# Substitutions in a minibinder against endoribonuclease YbeY

The target is endoribonuclease YbeY.

Target sequence: MRISVEVINRQRKIRVASKKVISRIKKIVSFLYETKDKKLSKITVKNPAFLLISVIFVGDQKMKELNSKYRGKNSVTDILSFPYLENEPSGNLFLGEIIINPKKVFSQAKQYNKTFWQELDRILAHGILHLLGYDHEVSDSEARKMRKLEQKILSNLKP

Starting binder sequence: MKKVTEEHARRALARLDAFQGKNGLPFTYKIPRNPRDVEIFAPSPLRAEIMTLRFQDYLDEVLAE

Folding the sequences together gives this model.
Amino acid sequence: MRISVEVINRQRKIRVASKKVISRIKKIVSFLYETKDKKLSKITVKNPAFLLISVIFVGDQKMKELNSKYRGKNSVTDILSFPYLENEPSGNLFLGEIIINPKKVFSQAKQYNKTFWQELDRILAHGILHLLGYDHEVSDSEARKMRKLEQKILSNLKP
Amino acid sequence: MKKVTEEHARRALARLDAFQGKNGLPFTYKIPRNPRDVEIFAPSPLRAEIMTLRFQDYLDEVLAE
Repeated sequence: MRISVEVINRQRKIRVASKKVISRIKKIVSFLYETKDKKLSKITVKNPAFLLISVIFVGDQKMKELNSKYRGKNSVTDILSFPYLENEPSGNLFLGEIIINPKKVFSQAKQYNKTFWQELDRILAHGILHLLGYDHEVSDSEARKMRKLEQKILSNLKP
Repeated sequence: MKKVTEEHARRALARLDAFQGKNGLPFTYKIPRNPRDVEIFAPSPLRAEIMTLRFQDYLDEVLAE
């Protein structure tokens, strides 16, 4: 199974190296694949040739619009995840889209005393787990499980 | 700003079609009088909006060539 990542940049406030983002996402998904994550294993049972993820960087205004329109919230957020999770006629599996506000990520990194890339890695891992169907809002048990898996991913993902 | 022509829009749409066709994601489009404002139609409003963001990125690439 090959991992295909498409990066779209629709903001100019924060420079984000697309090749590095692609490399980070491939490492996260490869870790989940190699450790036989239950949710990933379930959707890859048909042995897709490619697993595809789309990442789109947007600014505050577009993120607020999307968050309002598709989540009913009138605020700027750091990430929105839109799972697709259907096998395509081509035999590929499209996980969906992760939409990230890198300006918000930058301010959160500063708030958490982390580098931009440390915080972006956390946001990418979080987004990928959401695309797989992990949901921290279902219960405290699910939130703890998701957070624990995020930490395991990040400890395997070197800077 | 460089003026957007129908040729530029069609080149960007070809890139969008290649991406979507490779992944089996259906869409259609309409090129209006101002080719920068290509309308994308997809099975859901969310998909159409995301494809529009992608089209605009491809259009920027085409204009930079």

All structures and effects on binding described here are computed by a predictive model, not measured.

## Helix 2 and the target's strands

The first candidate carries E61R, and its predicted binding is, in short, far better. Binder E61, in helix 2, has no stable partner, whereas R61 hydrogen bonds to the backbone of target V7. Binder D57 also gains a hydrogen bond to the backbone of target N9. Arginine can donate to a backbone carbonyl, which glutamate cannot, and this probably secures the helix against the strand. E61R enters the baseline, the best design so far.

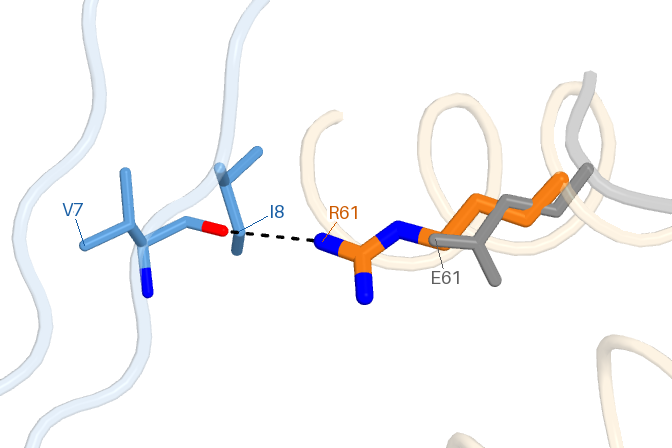
E61R beside target V7 and I8, with the old side chain in gray, the new one in orange and target residues in blue. Here and below, any dashes link polar atoms that lie close in one sampled model; some don't hold up in repeat predictions, and the text doesn't count them.

Incorporating L46W/I50N is predicted to reduce affinity sharply. In the baseline, binder L46 rests against target Y70 and F82, and binder I50 against target E97. The model cannot place the candidate reliably, so its contacts are unknown. Tryptophan may crowd the aromatic residues, and asparagine may offer too little nonpolar surface. Neither is kept.

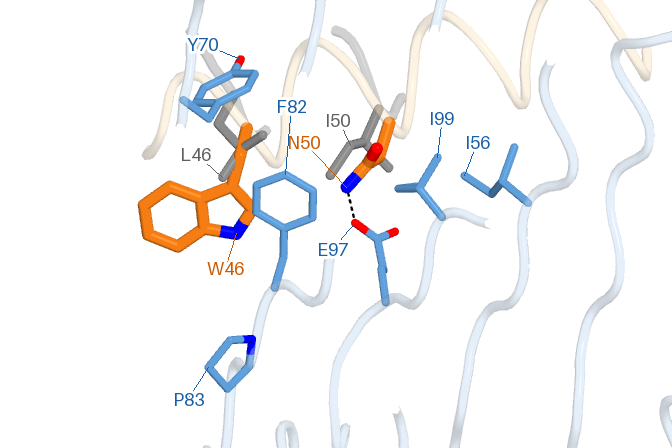
L46W/I50N among target I56, Y70, F82, E97 and I99.

Carrying K22Q/I50W, the design is expected to bind far more weakly than the baseline, which stands. Binder K22, in helix 1, makes backbone hydrogen bonds with target S90 and N92, but the candidate has no dependable pose for comparison. Backbone bonds often survive a change of side chain, so the bulk of W50 is the likelier cause, although the pair does not isolate it.

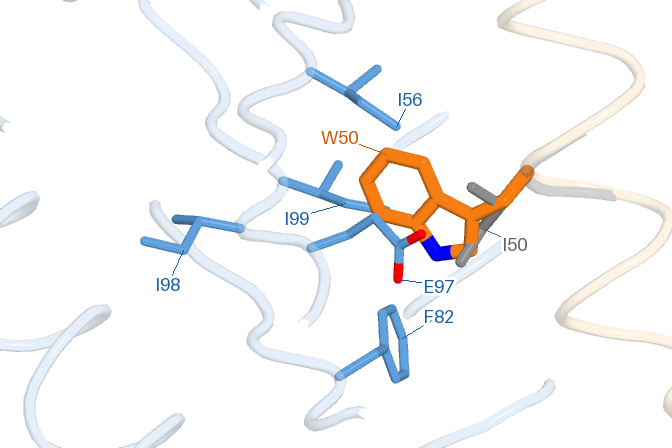
I50W, laid onto the baseline pose, with target I56, F82, E97 and I99.

For R54E/D57A, the model expects binding to fall steeply. Binder R54 forms salt bridges with target E6 and E97, contacts I8 and hydrogen bonds to the target's S54. Binder D57 meets target I8 and the N9 backbone. The candidate's placement is uncertain, plausibly because E54 brings negative charge to an acidic patch while A57 removes a polar group. The pair is dropped.

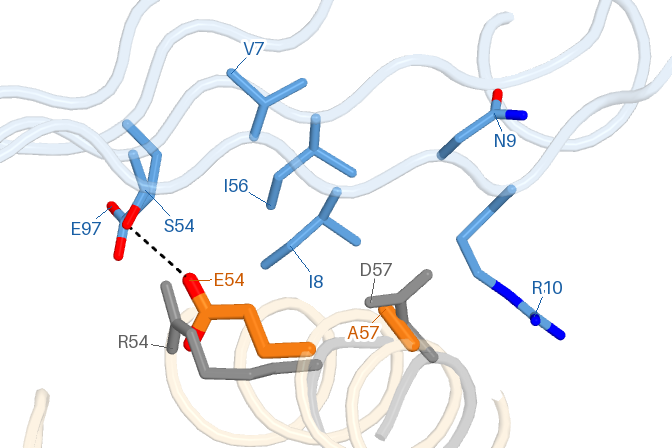
R54E/D57A with target I8, N9, R10, S54 and E97.

L46K/Y58F greatly weakens predicted binding and is also discarded. Lysine puts a charge where leucine lies against target Y70 and F82, and phenylalanine lacks the hydroxyl with which binder Y58 bonds to target E6. Either change could explain why no reliable complex emerges.

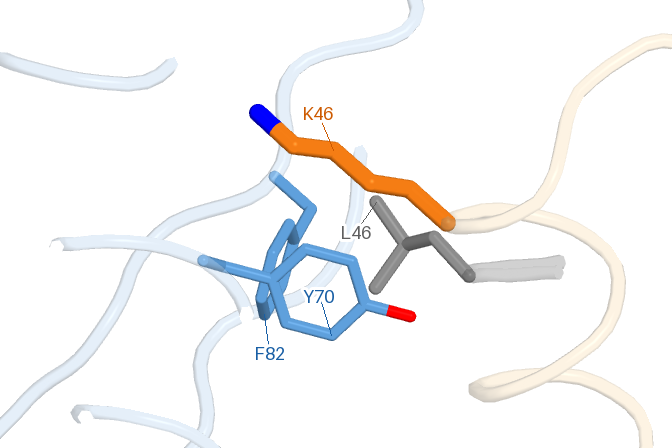
L46K beside target Y70 and F82.

## The binder loop and the body of helix 2

In a word, the prediction for L25I/R61E is worse. In the binder loop, I25 contacts target Y84 and F94 just as leucine does. Returning to E61, however, removes the bond to target V7, and binder D57 trades its bond to target N9 for a salt bridge with R10. Binder K22 also loses target S90, and binder R54 loses target I8. These changes point mainly to position 61, and the baseline is retained.

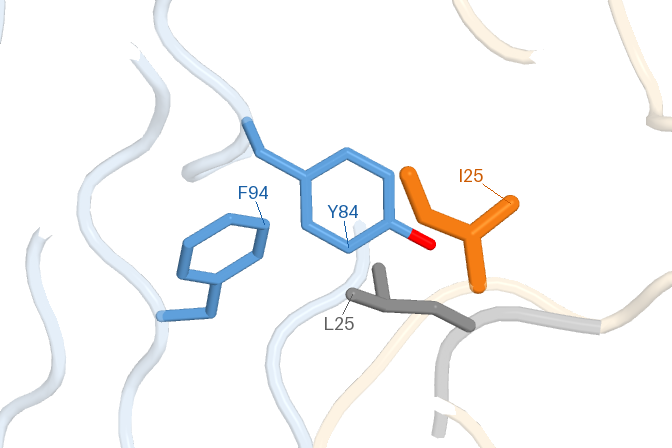
L25I beside target Y84 and F94.

Incorporating E49D/I50L is predicted to boost affinity. The shorter D49 keeps the salt bridge to target K69 and the hydrogen bond to Y70, and now also lies against Y70. It gives up target K62 and L66 but escapes the like charge of E65. Binder L50 reaches target I99 as well as E97, and binder L53 gains target I56, while L25 loses target Y84. Less repulsion, a better nonpolar fit or both may contribute. Both substitutions join the baseline.

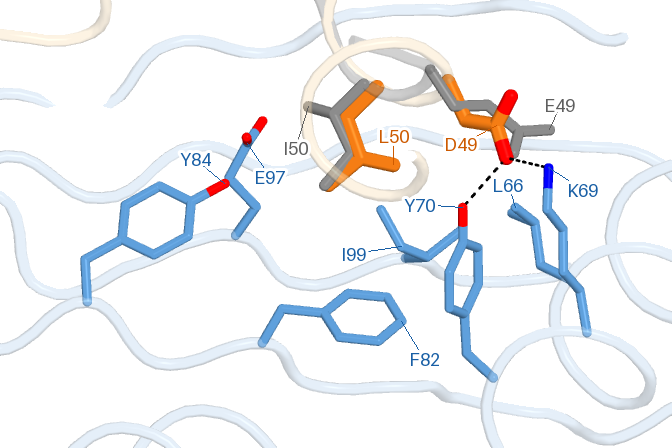
E49D/I50L with target L66, K69, Y70, E97 and I99.

With D57M, the design is modelled as a much weaker binder than the baseline. Methionine still touches target I8 but does not bond to the N9 backbone. Binder R61 loses its bond to target V7 and L53 loses target R10, although L25 regains target Y84. A nonpolar side chain here appears to disturb the neighbouring polar contacts, so D57 stays.

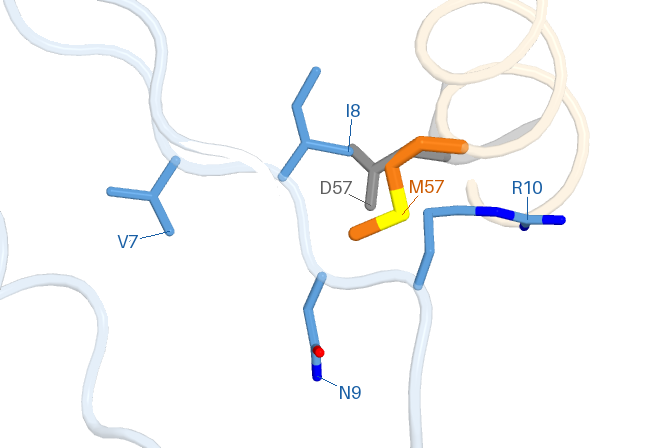
D57M alongside target V7, I8, N9 and R10.

## Helix 1 and the length of helix 2

For F19R/P45D, the model expects binding to rise. Binder F19 contacts target E6, L52 and F94, whereas R19 keeps only E6 and forms a salt bridge with it. D45 preserves proline's backbone hydrogen bond with target Y70. Elsewhere, binder K22 gains target L52 and L25 regains target Y84, while D49 no longer lies against target Y70. The gain cannot be assigned to either substitution, and both are carried forward.

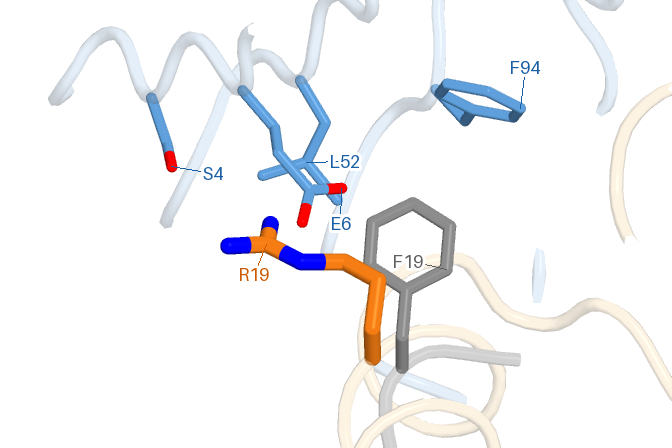
F19R with target S4, E6, L52 and F94.

R61W severely weakens computed binding, leaving no trustworthy pose. The rigid indole probably cannot reach the backbone of target V7 as the long, flexible arginine does. The baseline keeps R61.

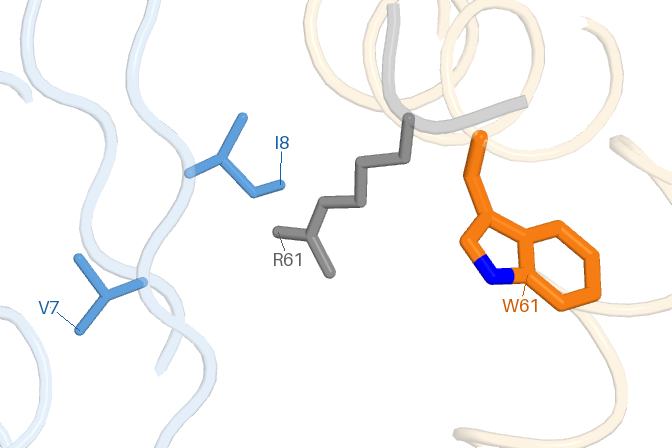
R61W beside target V7 and I8.

The predicted verdict on R19K/L50Y is far worse. In the baseline, R19 pairs with target E6, and L50 sits among target I56, E97 and I99. The candidate's own contacts cannot be established. Lysine preserves the positive charge, so suspicion falls on the larger tyrosine ring, but neither substitution is adopted.

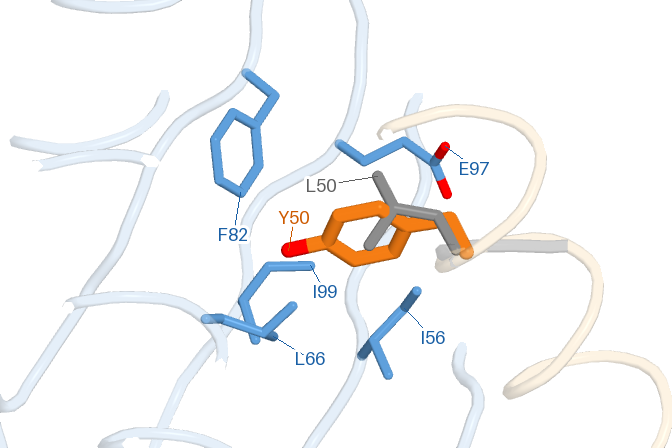
L50Y, laid onto the baseline pose, with target I56, F82, E97 and I99.

Introducing D57L is expected to reduce affinity greatly, and the model settles on no clear complex. Leucine resembles aspartate in shape, but its side chain cannot hydrogen bond to target N9. Together with D57M, this suggests that nonpolar contact with target I8 is not enough at this position. The baseline is unchanged.

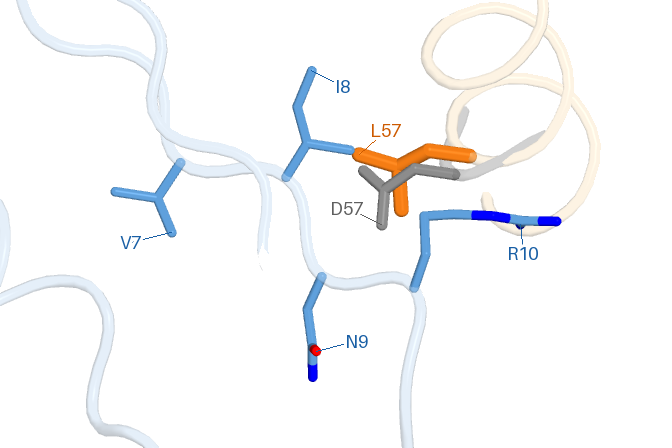
D57L alongside target V7, I8, N9 and R10.

Carrying R19E, the design is predicted to bind about as well as the baseline. E19 still touches target E6, but a like-charge approach replaces the salt bridge. Binder K22 loses target L52, and D57 loses its bond to target N9. The contacts do not explain this tolerance, which implies that neither the salt bridge nor the N9 bond is essential in this design. R19 is retained.

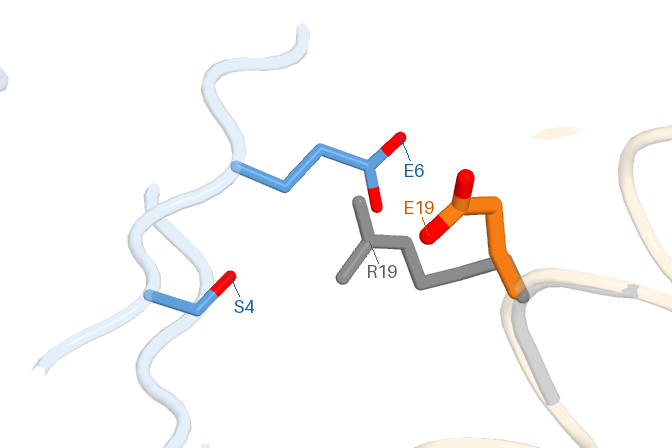
R19E beside target S4 and E6.

For G24R/D45Y, the model expects a large fall in binding. G24, in the binder loop, only grazes target Y84 and E88, and R24 finds no lasting partner. Y45 keeps the backbone bond with target Y70. In helix 1, binder R19, K22 and N23 lose their packing against target E6, L52 and F94, respectively. The loop may need glycine's conformational freedom to seat that helix, though Y45 could also contribute. Both are set aside.

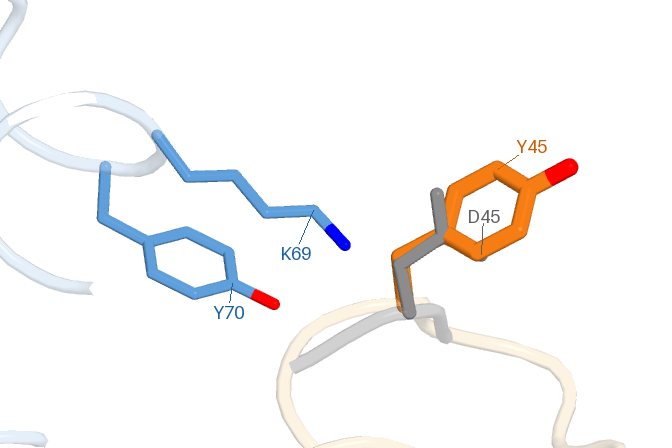
D45Y beside target K69 and Y70.

## The target's sheet and its flanking residues

L25I/R54V improves predicted binding. I25 retains target Y84 and F94. V54 keeps contact with target I8 but gives up arginine's polar bonds to target E6, S54 and E97. Binder R19 takes over the bonds to S54 and E97 and keeps its salt bridge to E6, although some packing against target E6, L52 and I56 is lost. A small residue at binder position 54 may let R19 serve the acidic patch without a competing positive charge. That effect is not isolated, and the pair enters the baseline together.

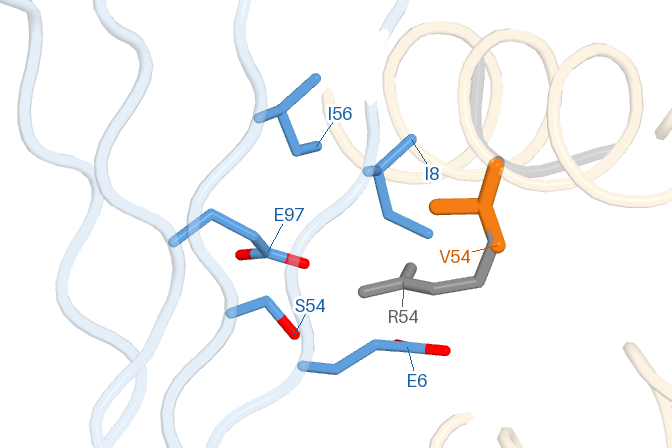
R54V with target E6, I8, S54, I56 and E97.

Summed up in a word, D57E/D60L is neutral in the prediction. E57 stays against target I8 and exchanges the N9 backbone bond for a salt bridge with target R10. L60 loses aspartate's salt bridge to R10 and only brushes it, and binder Q56 loses contact with it too. One acid seems to stand in for the other. The baseline keeps D57 and D60.

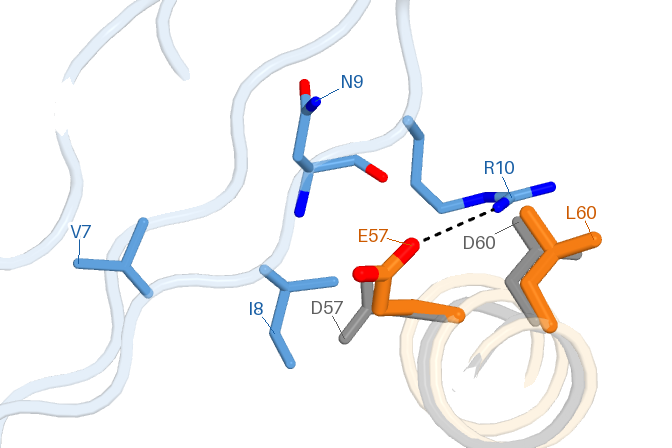
D57E/D60L alongside target V7, I8, N9 and R10.

Incorporating D45E/L50Y is predicted to reduce affinity markedly. E45 adds a salt bridge with target K69. Where L50 touches only target E97, Y50 also meets target S54, I56 and I99 and hydrogen bonds to S54. Farther along the helix, however, binder L53 and Q56 lose target R10, and D57 switches from target N9 to R10. The ring may displace the helix at a cost that its added contacts do not repay. The candidate is not kept.

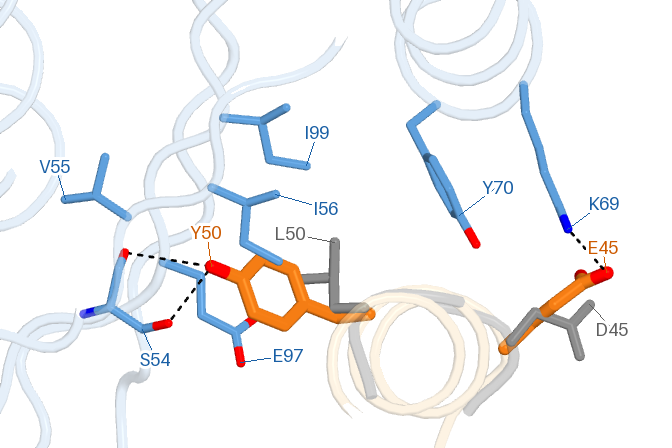
D45E/L50Y with target S54, I56, K69, Y70, E97 and I99.

With L46K/L50K, the design is expected to be a far weaker binder, and the baseline stands. The leucines contact target Y70, F82 and E97, whereas the lysine variant has no credible placement. Burying charges on this largely nonpolar surface probably costs more than pairing with target E97 could return.

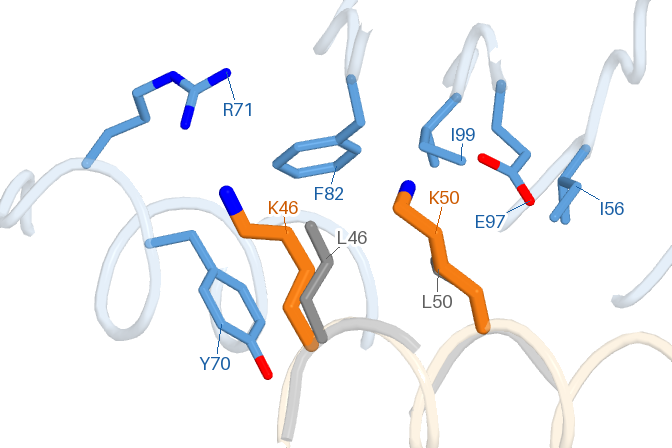
L46K/L50K, laid onto the baseline pose, with target I56, Y70, F82, E97 and I99.

## The whole interface

The best design overall carries F19R/L25I/P45D/E49D/I50L/R54V/E61R and is predicted to bind far better than the start, with a confidently modelled interface.

Final binder sequence: MKKVTEEHARRALARLDARQGKNGIPFTYKIPRNPRDVEIFAPSDLRADLMTLVFQDYLDRVLAE

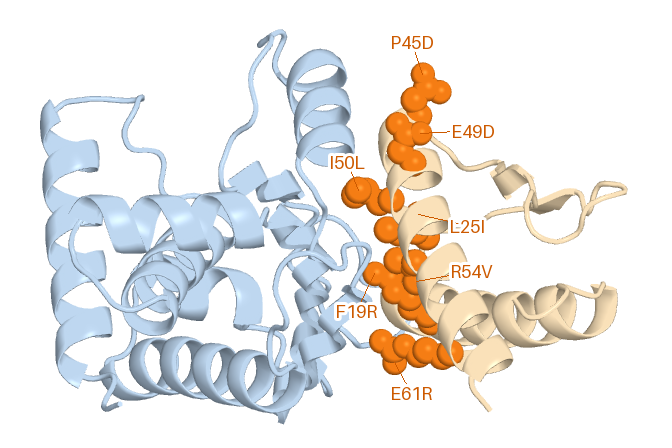
The final complex, with the target in pale blue, the binder in pale orange and side chains that differ from the start as orange spheres.

The predictions favor a helix 2 with modestly sized aliphatic side chains along its binding face: L46 against target Y70 and F82, L50 against target E97, L53 against target I56 and V54 against target I8. Polar contacts flank this surface. At one end, binder D49 engages target K69 and Y70. At the other, R61 bonds to the backbone of target V7, and an acid at binder position 57 meets target N9 or R10. Positions 57 and 61 have the clearest support from single substitutions. Binder D60 also pairs with target R10, but appears replaceable when E57 takes that role.

Elsewhere, the favored design has Y58 bonded to target E6 and a branched nonpolar residue at loop position 25 against target Y84 and F94. Binder R19 serves target E6 and E97 alongside V54, although its charge matters little while binder R54 is present.

The predictions disfavor nonpolar residues at binder position 57 and glutamate or tryptophan at 61. On the less direct evidence of paired substitutions, they also disfavor aromatic or charged residues at 46 and 50, asparagine at 50, an acid at 54, and replacing G24 while placing tyrosine at 45.